# Nanobody substitutions against UPF0235 protein COX92_01455

The target was the bacterial UPF0235 protein COX92_01455.

Target sequence: MKIFVRVKPKAKEEKVEKIDDINFNVQVRALPEKGKANRAVIRALADYFNIGQSNIQIVSGSKSKLKIIEITKR

Starting nanobody, numbered sequentially: QVQLAESGGGLVQPGGSLRLSCSASGGTEGIQFMGWYRQAPGKQRELVASIALDPSGYTNYADSVKGRFTISRDNVEKRVYLEMNNLKPEDTAVYYCNAMDEDDDYWGQGTQVTVSS

The two are predicted to dock like this:
Amino acid sequence: MKIFVRVKPKAKEEKVEKIDDINFNVQVRALPEKGKANRAVIRALADYFNIGQSNIQIVSGSKSKLKIIEITKR
Amino acid sequence: QVQLAESGGGLVQPGGSLRLSCSASGGTEGIQFMGWYRQAPGKQRELVASIALDPSGYTNYADSVKGRFTISRDNVEKRVYLEMNNLKPEDTAVYYCNAMDEDDDYWGQGTQVTVSS
């Protein structure tokens, strides 16, 4: 499953919001510095989908707030 | 403001082919993805195909069109194409070009694709 994720870094609370089947907003506390926000997004999505972080891969947009993320579900 | 122009829709028989084209203009520097959505009467708009405009060129397809449709891009002209092969009646819909930047989605006016004998 592949989704579009718009990331809001430096948020007061971490939140995953489903907009539709393929579009999500993800808020993370991490700063937008290299890799920190990306790791926080992966963790937040892992918790949201109740899966291991190894099942979540950023496949496009690593340097952008707008990303394509691949999620491998059972 | 980003403006999208679609072309290439029409009436085709089952098993036929069509090629859709979409061009983006006006403030296109921030666009990261372009693609196609479709909406049939009485249904929600759904993703058909999307392509990343960065060097990866990563593509994403709806399961219902995999193996039949191919998205491609021309980054110089900010244009995307959808090659639709082996068309089926259930592919009948208005097809909308879409562009995405970090903040917003942009949409074309739509082009009708009708698959009917």

Nothing here was measured; every structure and outcome is a prediction.

## Asp54→Pro

Asp54, in the binder's CDR2, only grazed target Ser60. With proline there, the target was predicted to be held more weakly, and the starting design stayed. No reliable pose emerged, so contacts could not explain the loss, although proline may have constrained the loop unfavorably.

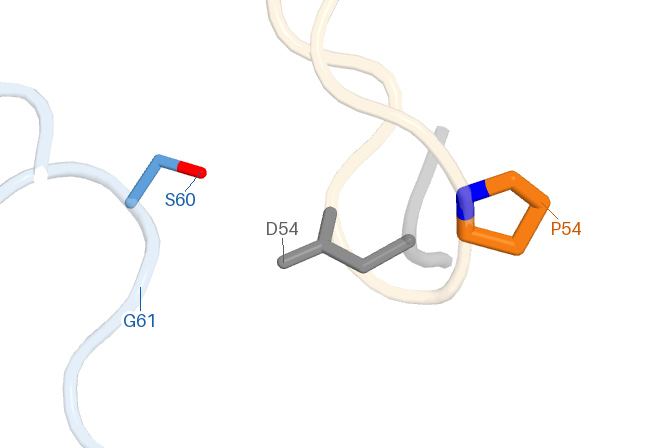
Asp54→Pro overlaid on the earlier pose, with the old side chain gray, the new one orange, and target Ser60 and Gly61 blue. These views use one predicted model apiece and draw its polar contacts as dashes; the description keeps to bonds found in a majority of the models.

## Ser50→Val/Asp104→Arg

In the binder, CDR2 Ser50 scarcely reached target Phe4, and CDR3 Asp104 made a backbone hydrogen bond to target Arg6. Against the starting design, this mutant was predicted to bind far better, and both substitutions were carried forward.

Val50 packed against Phe4, while Arg104 kept the backbone bond. A hydrogen bond to target Lys2 passed from binder Tyr58 to Asn60. Valine plausibly suited the aromatic ring better than a polar serine, but neither substitution was tested alone.

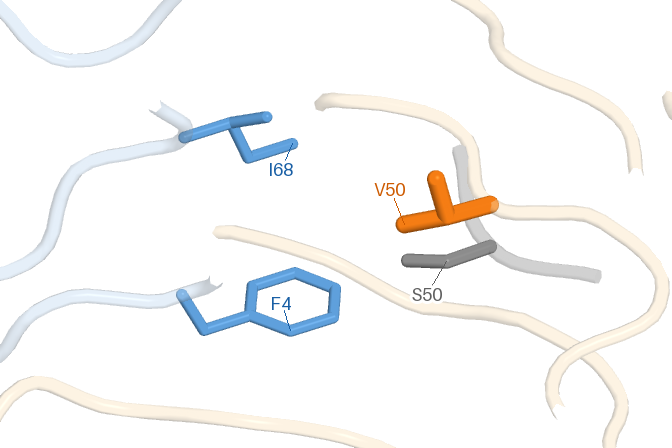
Ser50→Val beside target Phe4 and Ile68.

## Tyr58→Arg/Glu102→Arg

Binder Tyr58, in CDR2, lay across target strand residues Lys2, Val59, Ser60 and Ile68. Glu102, in CDR3, hydrogen-bonded to target Arg6, Ser64 and Lys65, also resting against the last. Given two arginines, the binder was expected to bind far worse, and neither was kept. The pose was uncertain; repulsion from the target's lysines was possible at either site.

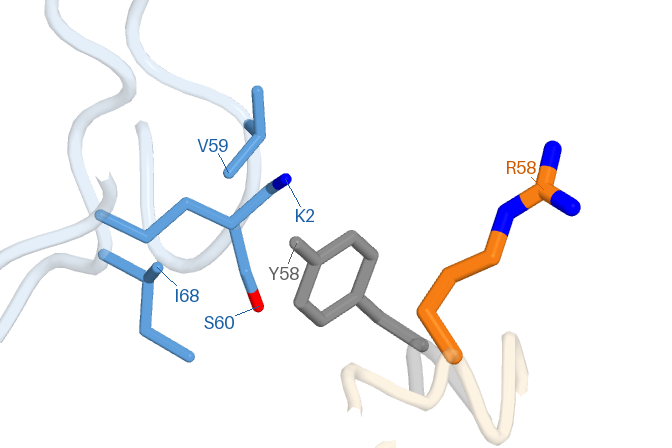
Tyr58→Arg overlaid on the earlier pose, with target Lys2, Val59, Ser60 and Ile68.

## Tyr58→Val

A small branched side chain replaced the binder ring spanning those four strand residues. The modelled hold on the target was much weaker, so tyrosine stayed. Val58 reached only target Ser60 and Ile68, and new hydrogen bonds elsewhere apparently could not offset the reduced coverage.

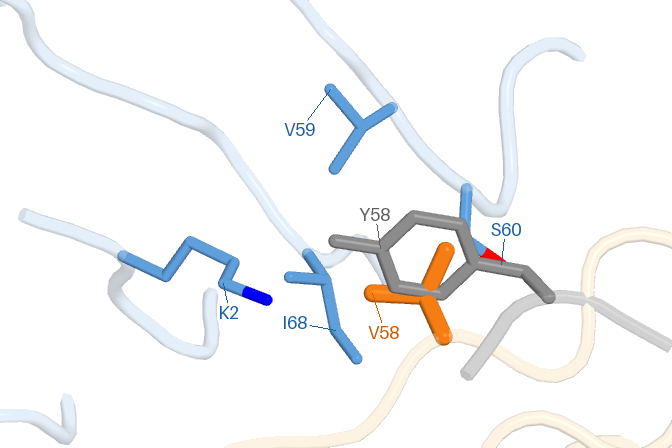
Tyr58→Val with target Lys2, Val59, Ser60 and Ile68.

## Met100→Lys

Met100, in the binder's CDR3, rested against target Phe4 and Leu66. Compared with the best design so far, lysine improved predicted binding and was adopted.

Lys100 kept the Phe4 contact, presumably through its hydrocarbon stem, but left Leu66 and brought a positive charge near target Arg6. These contacts did not explain the gain.

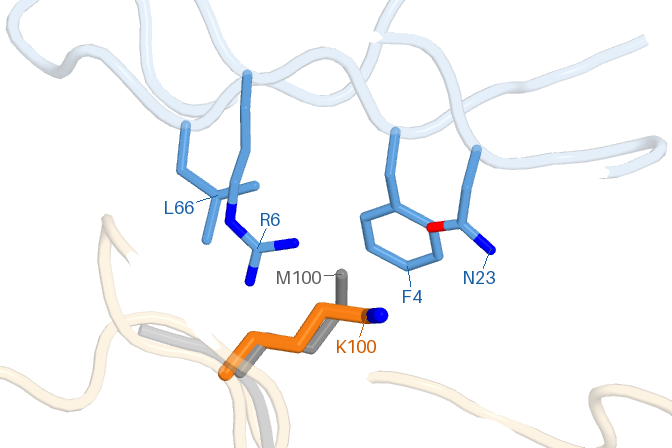
Met100→Lys among target Phe4, Arg6, Asn23 and Leu66.

## Phe33→Met/Asp101→Trp

Binder Phe33, in CDR1, nestled among target Phe4, Ser60, Leu66 and Ile68, while binder Asp101 made a backbone hydrogen bond to target Arg6. With both replaced, the binder was expected to bind far worse, and the pair was dropped. No dependable pose was found, and either losing the ring or adding tryptophan's bulk could have been responsible.

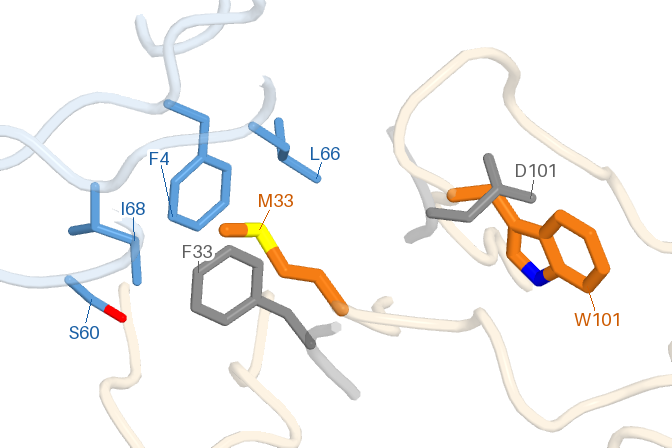
Phe33→Met/Asp101→Trp with target Phe4, Ser60, Leu66 and Ile68.

## Phe33→Pro

Proline replaced the binder's ring on that largely hydrophobic patch. The target was predicted to be held much more weakly, and phenylalanine remained. Pro33 packed only against target Phe4, the pose shifted, and binder Gln32 lost its hydrogen bond to target Ser64. This suggested that the aromatic ring helped seat the whole nanobody.

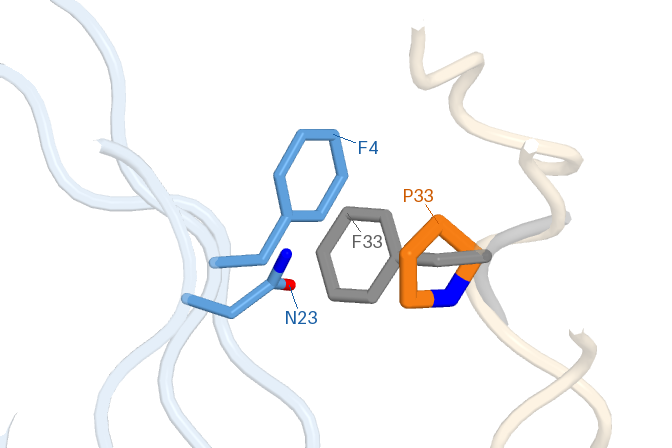
Phe33→Pro near target Phe4 and Asn23, with the old binder overlaid on the new pose.

## Phe33→Leu/Asp103→Tyr

This mutant changed the binder's well-packed Phe33 together with Asp103, which merely brushed target Arg6. Relative to the best design so far, computed binding was far worse, and neither change was retained. Leu33 kept target Phe4, Leu66 and Ile68 but missed Ser60, while Tyr103 hardly engaged. The missing ring was a plausible cause, though this pair could not establish it.

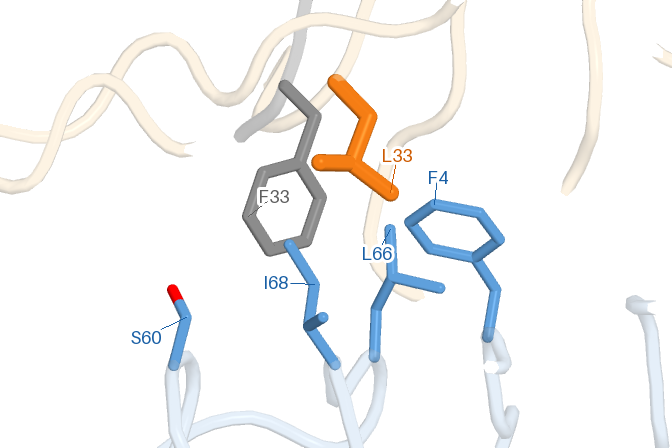
Phe33→Leu with target Phe4, Ser60, Leu66 and Ile68.

## Tyr58→Asn

Binder Tyr58 exchanged its ring, which covered four target residues, for a short amide. So changed, the binder was expected to bind far worse, and asparagine was rejected. All four contacts became marginal, and binder Phe33 lost target Ser60. Polarity without reach seemed insufficient here.

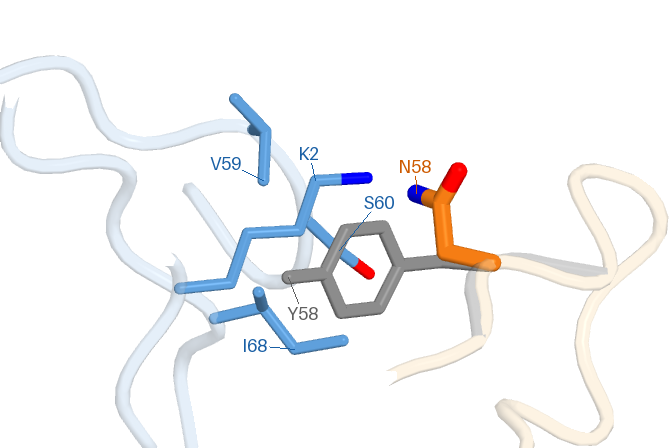
Tyr58→Asn near target Lys2, Val59, Ser60 and Ile68, with the old binder overlaid on the new pose.

## Val50→Leu

Binder Val50, which sat against target Phe4, grew by one carbon. The predicted grip on the target weakened greatly, so valine stayed. Leu50 still met Phe4, but binder Phe33 and Tyr58 both lost target Ser60, and binder Gln32 lost target Leu66. The longer side chain may have propped its neighbors away from the surface.

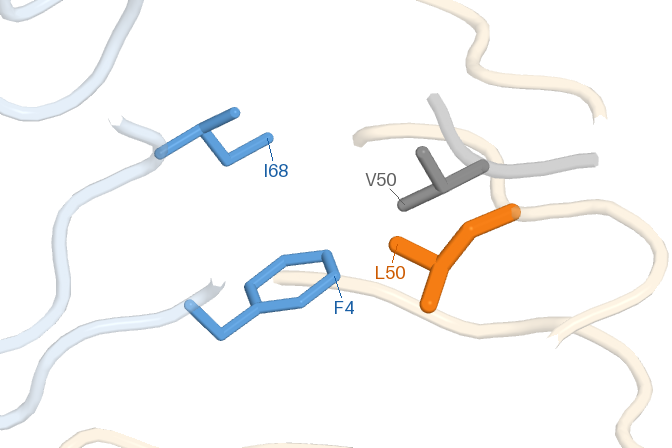
Val50→Leu beside target Phe4 and Ile68.

## Tyr58→Phe

This substitution removed only the hydroxyl from the binder ring on target Lys2, Val59, Ser60 and Ile68. Against the best design so far, predicted binding was worse, and tyrosine was kept. All four contacts survived, leaving the loss unexplained, though the hydroxyl may have suited the polar surroundings of Lys2.

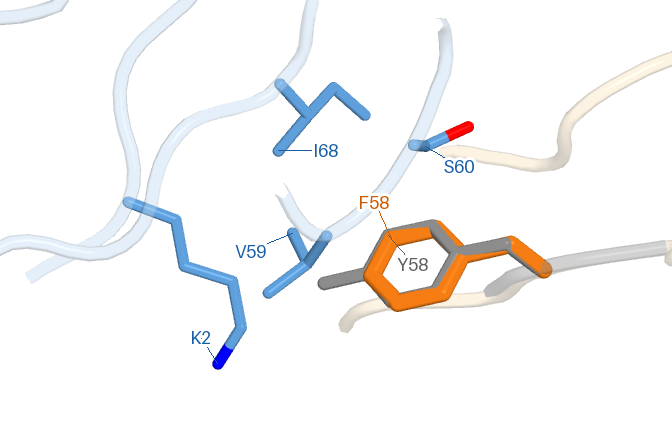
Tyr58→Phe with target Lys2, Val59, Ser60 and Ile68.

## Ala52→Tyr/Tyr58→Phe

The same hydroxyl removal was paired with enlargement of binder Ala52, a CDR2 residue that skimmed target Ser60. Given both, the binder was expected to bind far worse, and the mutant was set aside. It had no trustworthy pose. Since Phe58 alone had cost less, Tyr52 probably added harm, perhaps by crowding.

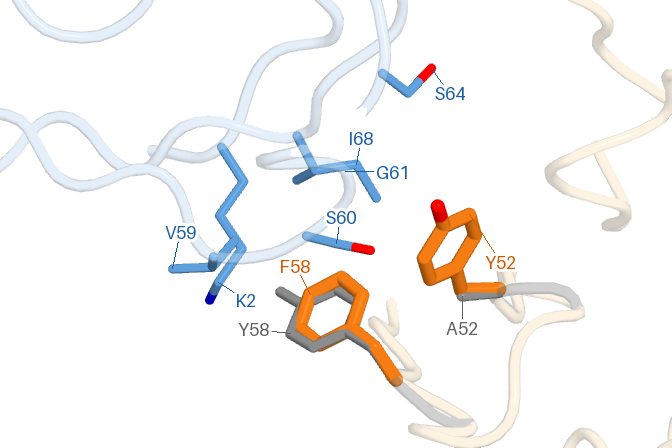
Ala52→Tyr/Tyr58→Phe overlaid on the earlier pose, with target Lys2, Val59, Ser60, Gly61, Ser64 and Ile68.

## Phe33→Leu

Leucine alone now replaced the binder ring touching target Phe4, Ser60, Leu66 and Ile68. The target was predicted to be held far less tightly, and Phe33 stayed. The Ser60 contact disappeared again, as did binder Glu102's bond to the backbone of target Lys65. Hydrophobicity apparently could not stand in for a broad, flat ring.

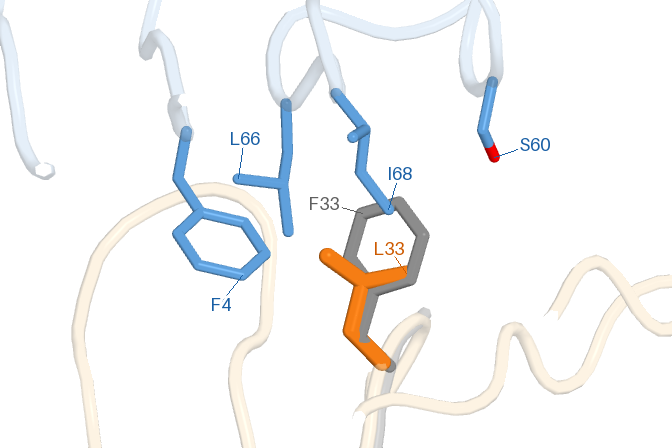
Phe33→Leu among target Phe4, Ser60, Leu66 and Ile68.

## Tyr58→Trp/Asp103→Ser

The binder's strand-covering Tyr58 was enlarged, and Asp103, at the fringe of target Arg6, was shortened. Computed binding fell far below that of the best design so far, and both were discarded. Trp58 packed only against target Lys2, while Ser103 stayed peripheral. A poorly fitting indole was the likelier cause, though it was not isolated.

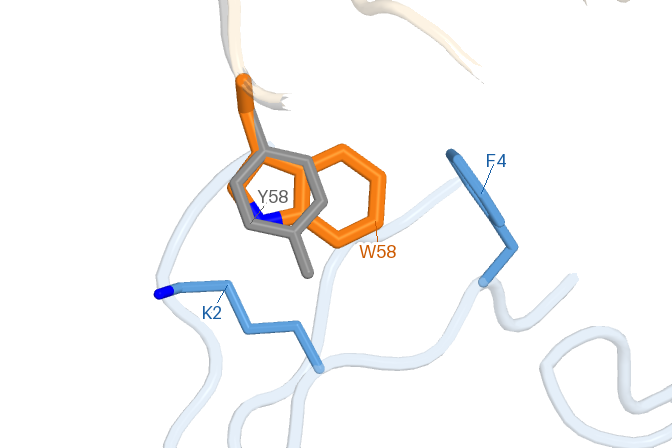
Tyr58→Trp near target Lys2 and Phe4, with the old binder overlaid on the new pose.

## Lys100→Val

Binder Lys100 lay against target Phe4, close to Arg6. With valine instead, the binder was expected to bind far worse, so lysine remained. No pose could be assigned with confidence. Because methionine and lysine had both reached Phe4, length and flexibility may have mattered more than relieving charge repulsion.

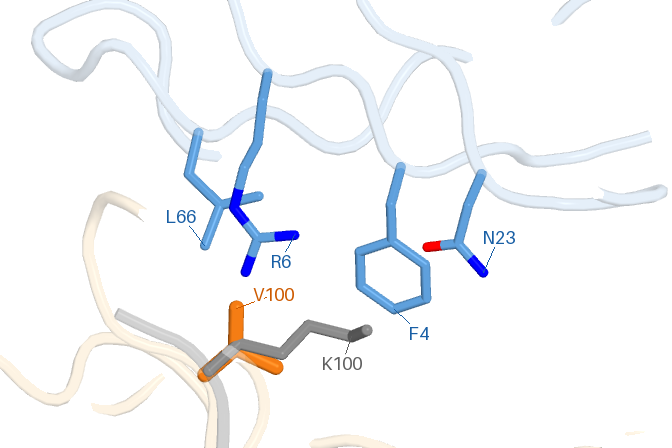
Lys100→Val overlaid on the earlier pose, with target Phe4, Arg6, Asn23 and Leu66.

## Glu102→Val

Binder Glu102 made a backbone hydrogen bond to target Arg6, bonded to target Ser64 and the Lys65 backbone, and leaned on Lys65. With valine, the target was predicted to be held more tightly, and this became the best design so far.

Val102 retained the Arg6 bond and Lys65 packing but gave up the other two hydrogen bonds. Those may not have repaid the cost of stripping water from a carboxylate, whereas valine could lie cheaply along lysine's hydrocarbon stem.

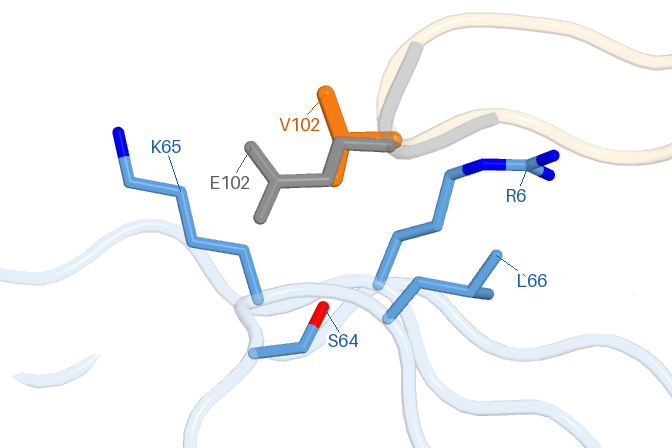
Glu102→Val with target Arg6, Ser64, Lys65 and Leu66.

## Asp103→Glu

Binder Asp103, in faint contact with target Arg6, was lengthened with its charge preserved. Predicted binding was about equal to that of the best design so far, and aspartate stayed. Glu103 was just as peripheral, which probably explained the indifference.

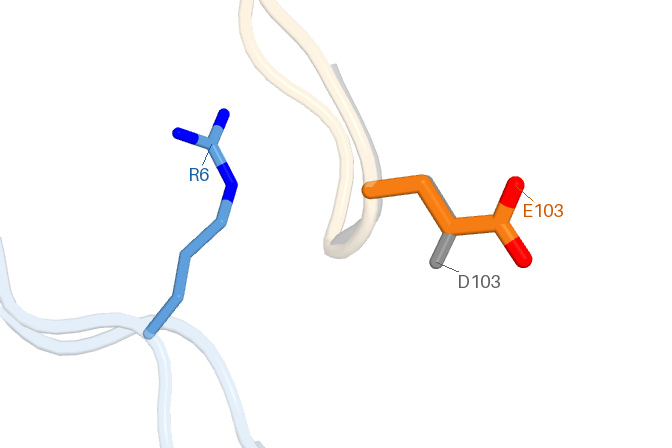
Asp103→Glu beside target Arg6.

## Ser50→Val/Met100→Lys/Glu102→Val/Asp104→Arg

The best design overall carried these four substitutions and was predicted to bind far better than the start. In its confidently modelled interface, binder Lys100 also hydrogen-bonded to target Asn23.

Final sequence: QVQLAESGGGLVQPGGSLRLSCSASGGTEGIQFMGWYRQAPGKQRELVAVIALDPSGYTNYADSVKGRFTISRDNVEKRVYLEMNNLKPEDTAVYYCNAKDVDRDYWGQGTQVTVSS

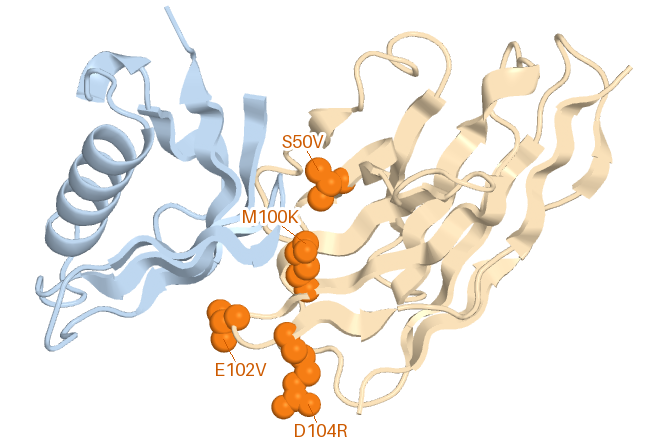
The final complex, with the target pale blue, the binder pale orange and the substituted side chains as orange spheres.

## What the predictions favored

The predictions favored two binder rings across the target's strands: Phe33 on Phe4, Ser60, Leu66 and Ile68, and Tyr58 on Lys2, Val59, Ser60 and Ile68. Every mutant that altered either fared worse. Against target Phe4, they preferred a compact valine at binder position 50 and a long, flexible lysine at 100.

Target Arg6 was held by backbone hydrogen bonds from binder positions 101, 102 and 104 and by a salt bridge from Asp105, which was never varied. At 102, a small hydrophobic side chain was preferred to glutamate, despite the target's nearby positive charges.

In the binder, the predictions argued against proline at 54, leucine at 50, valine at 100 and probably bulk at 52. Above all, they argued against replacing either ring, even with a close chemical relative.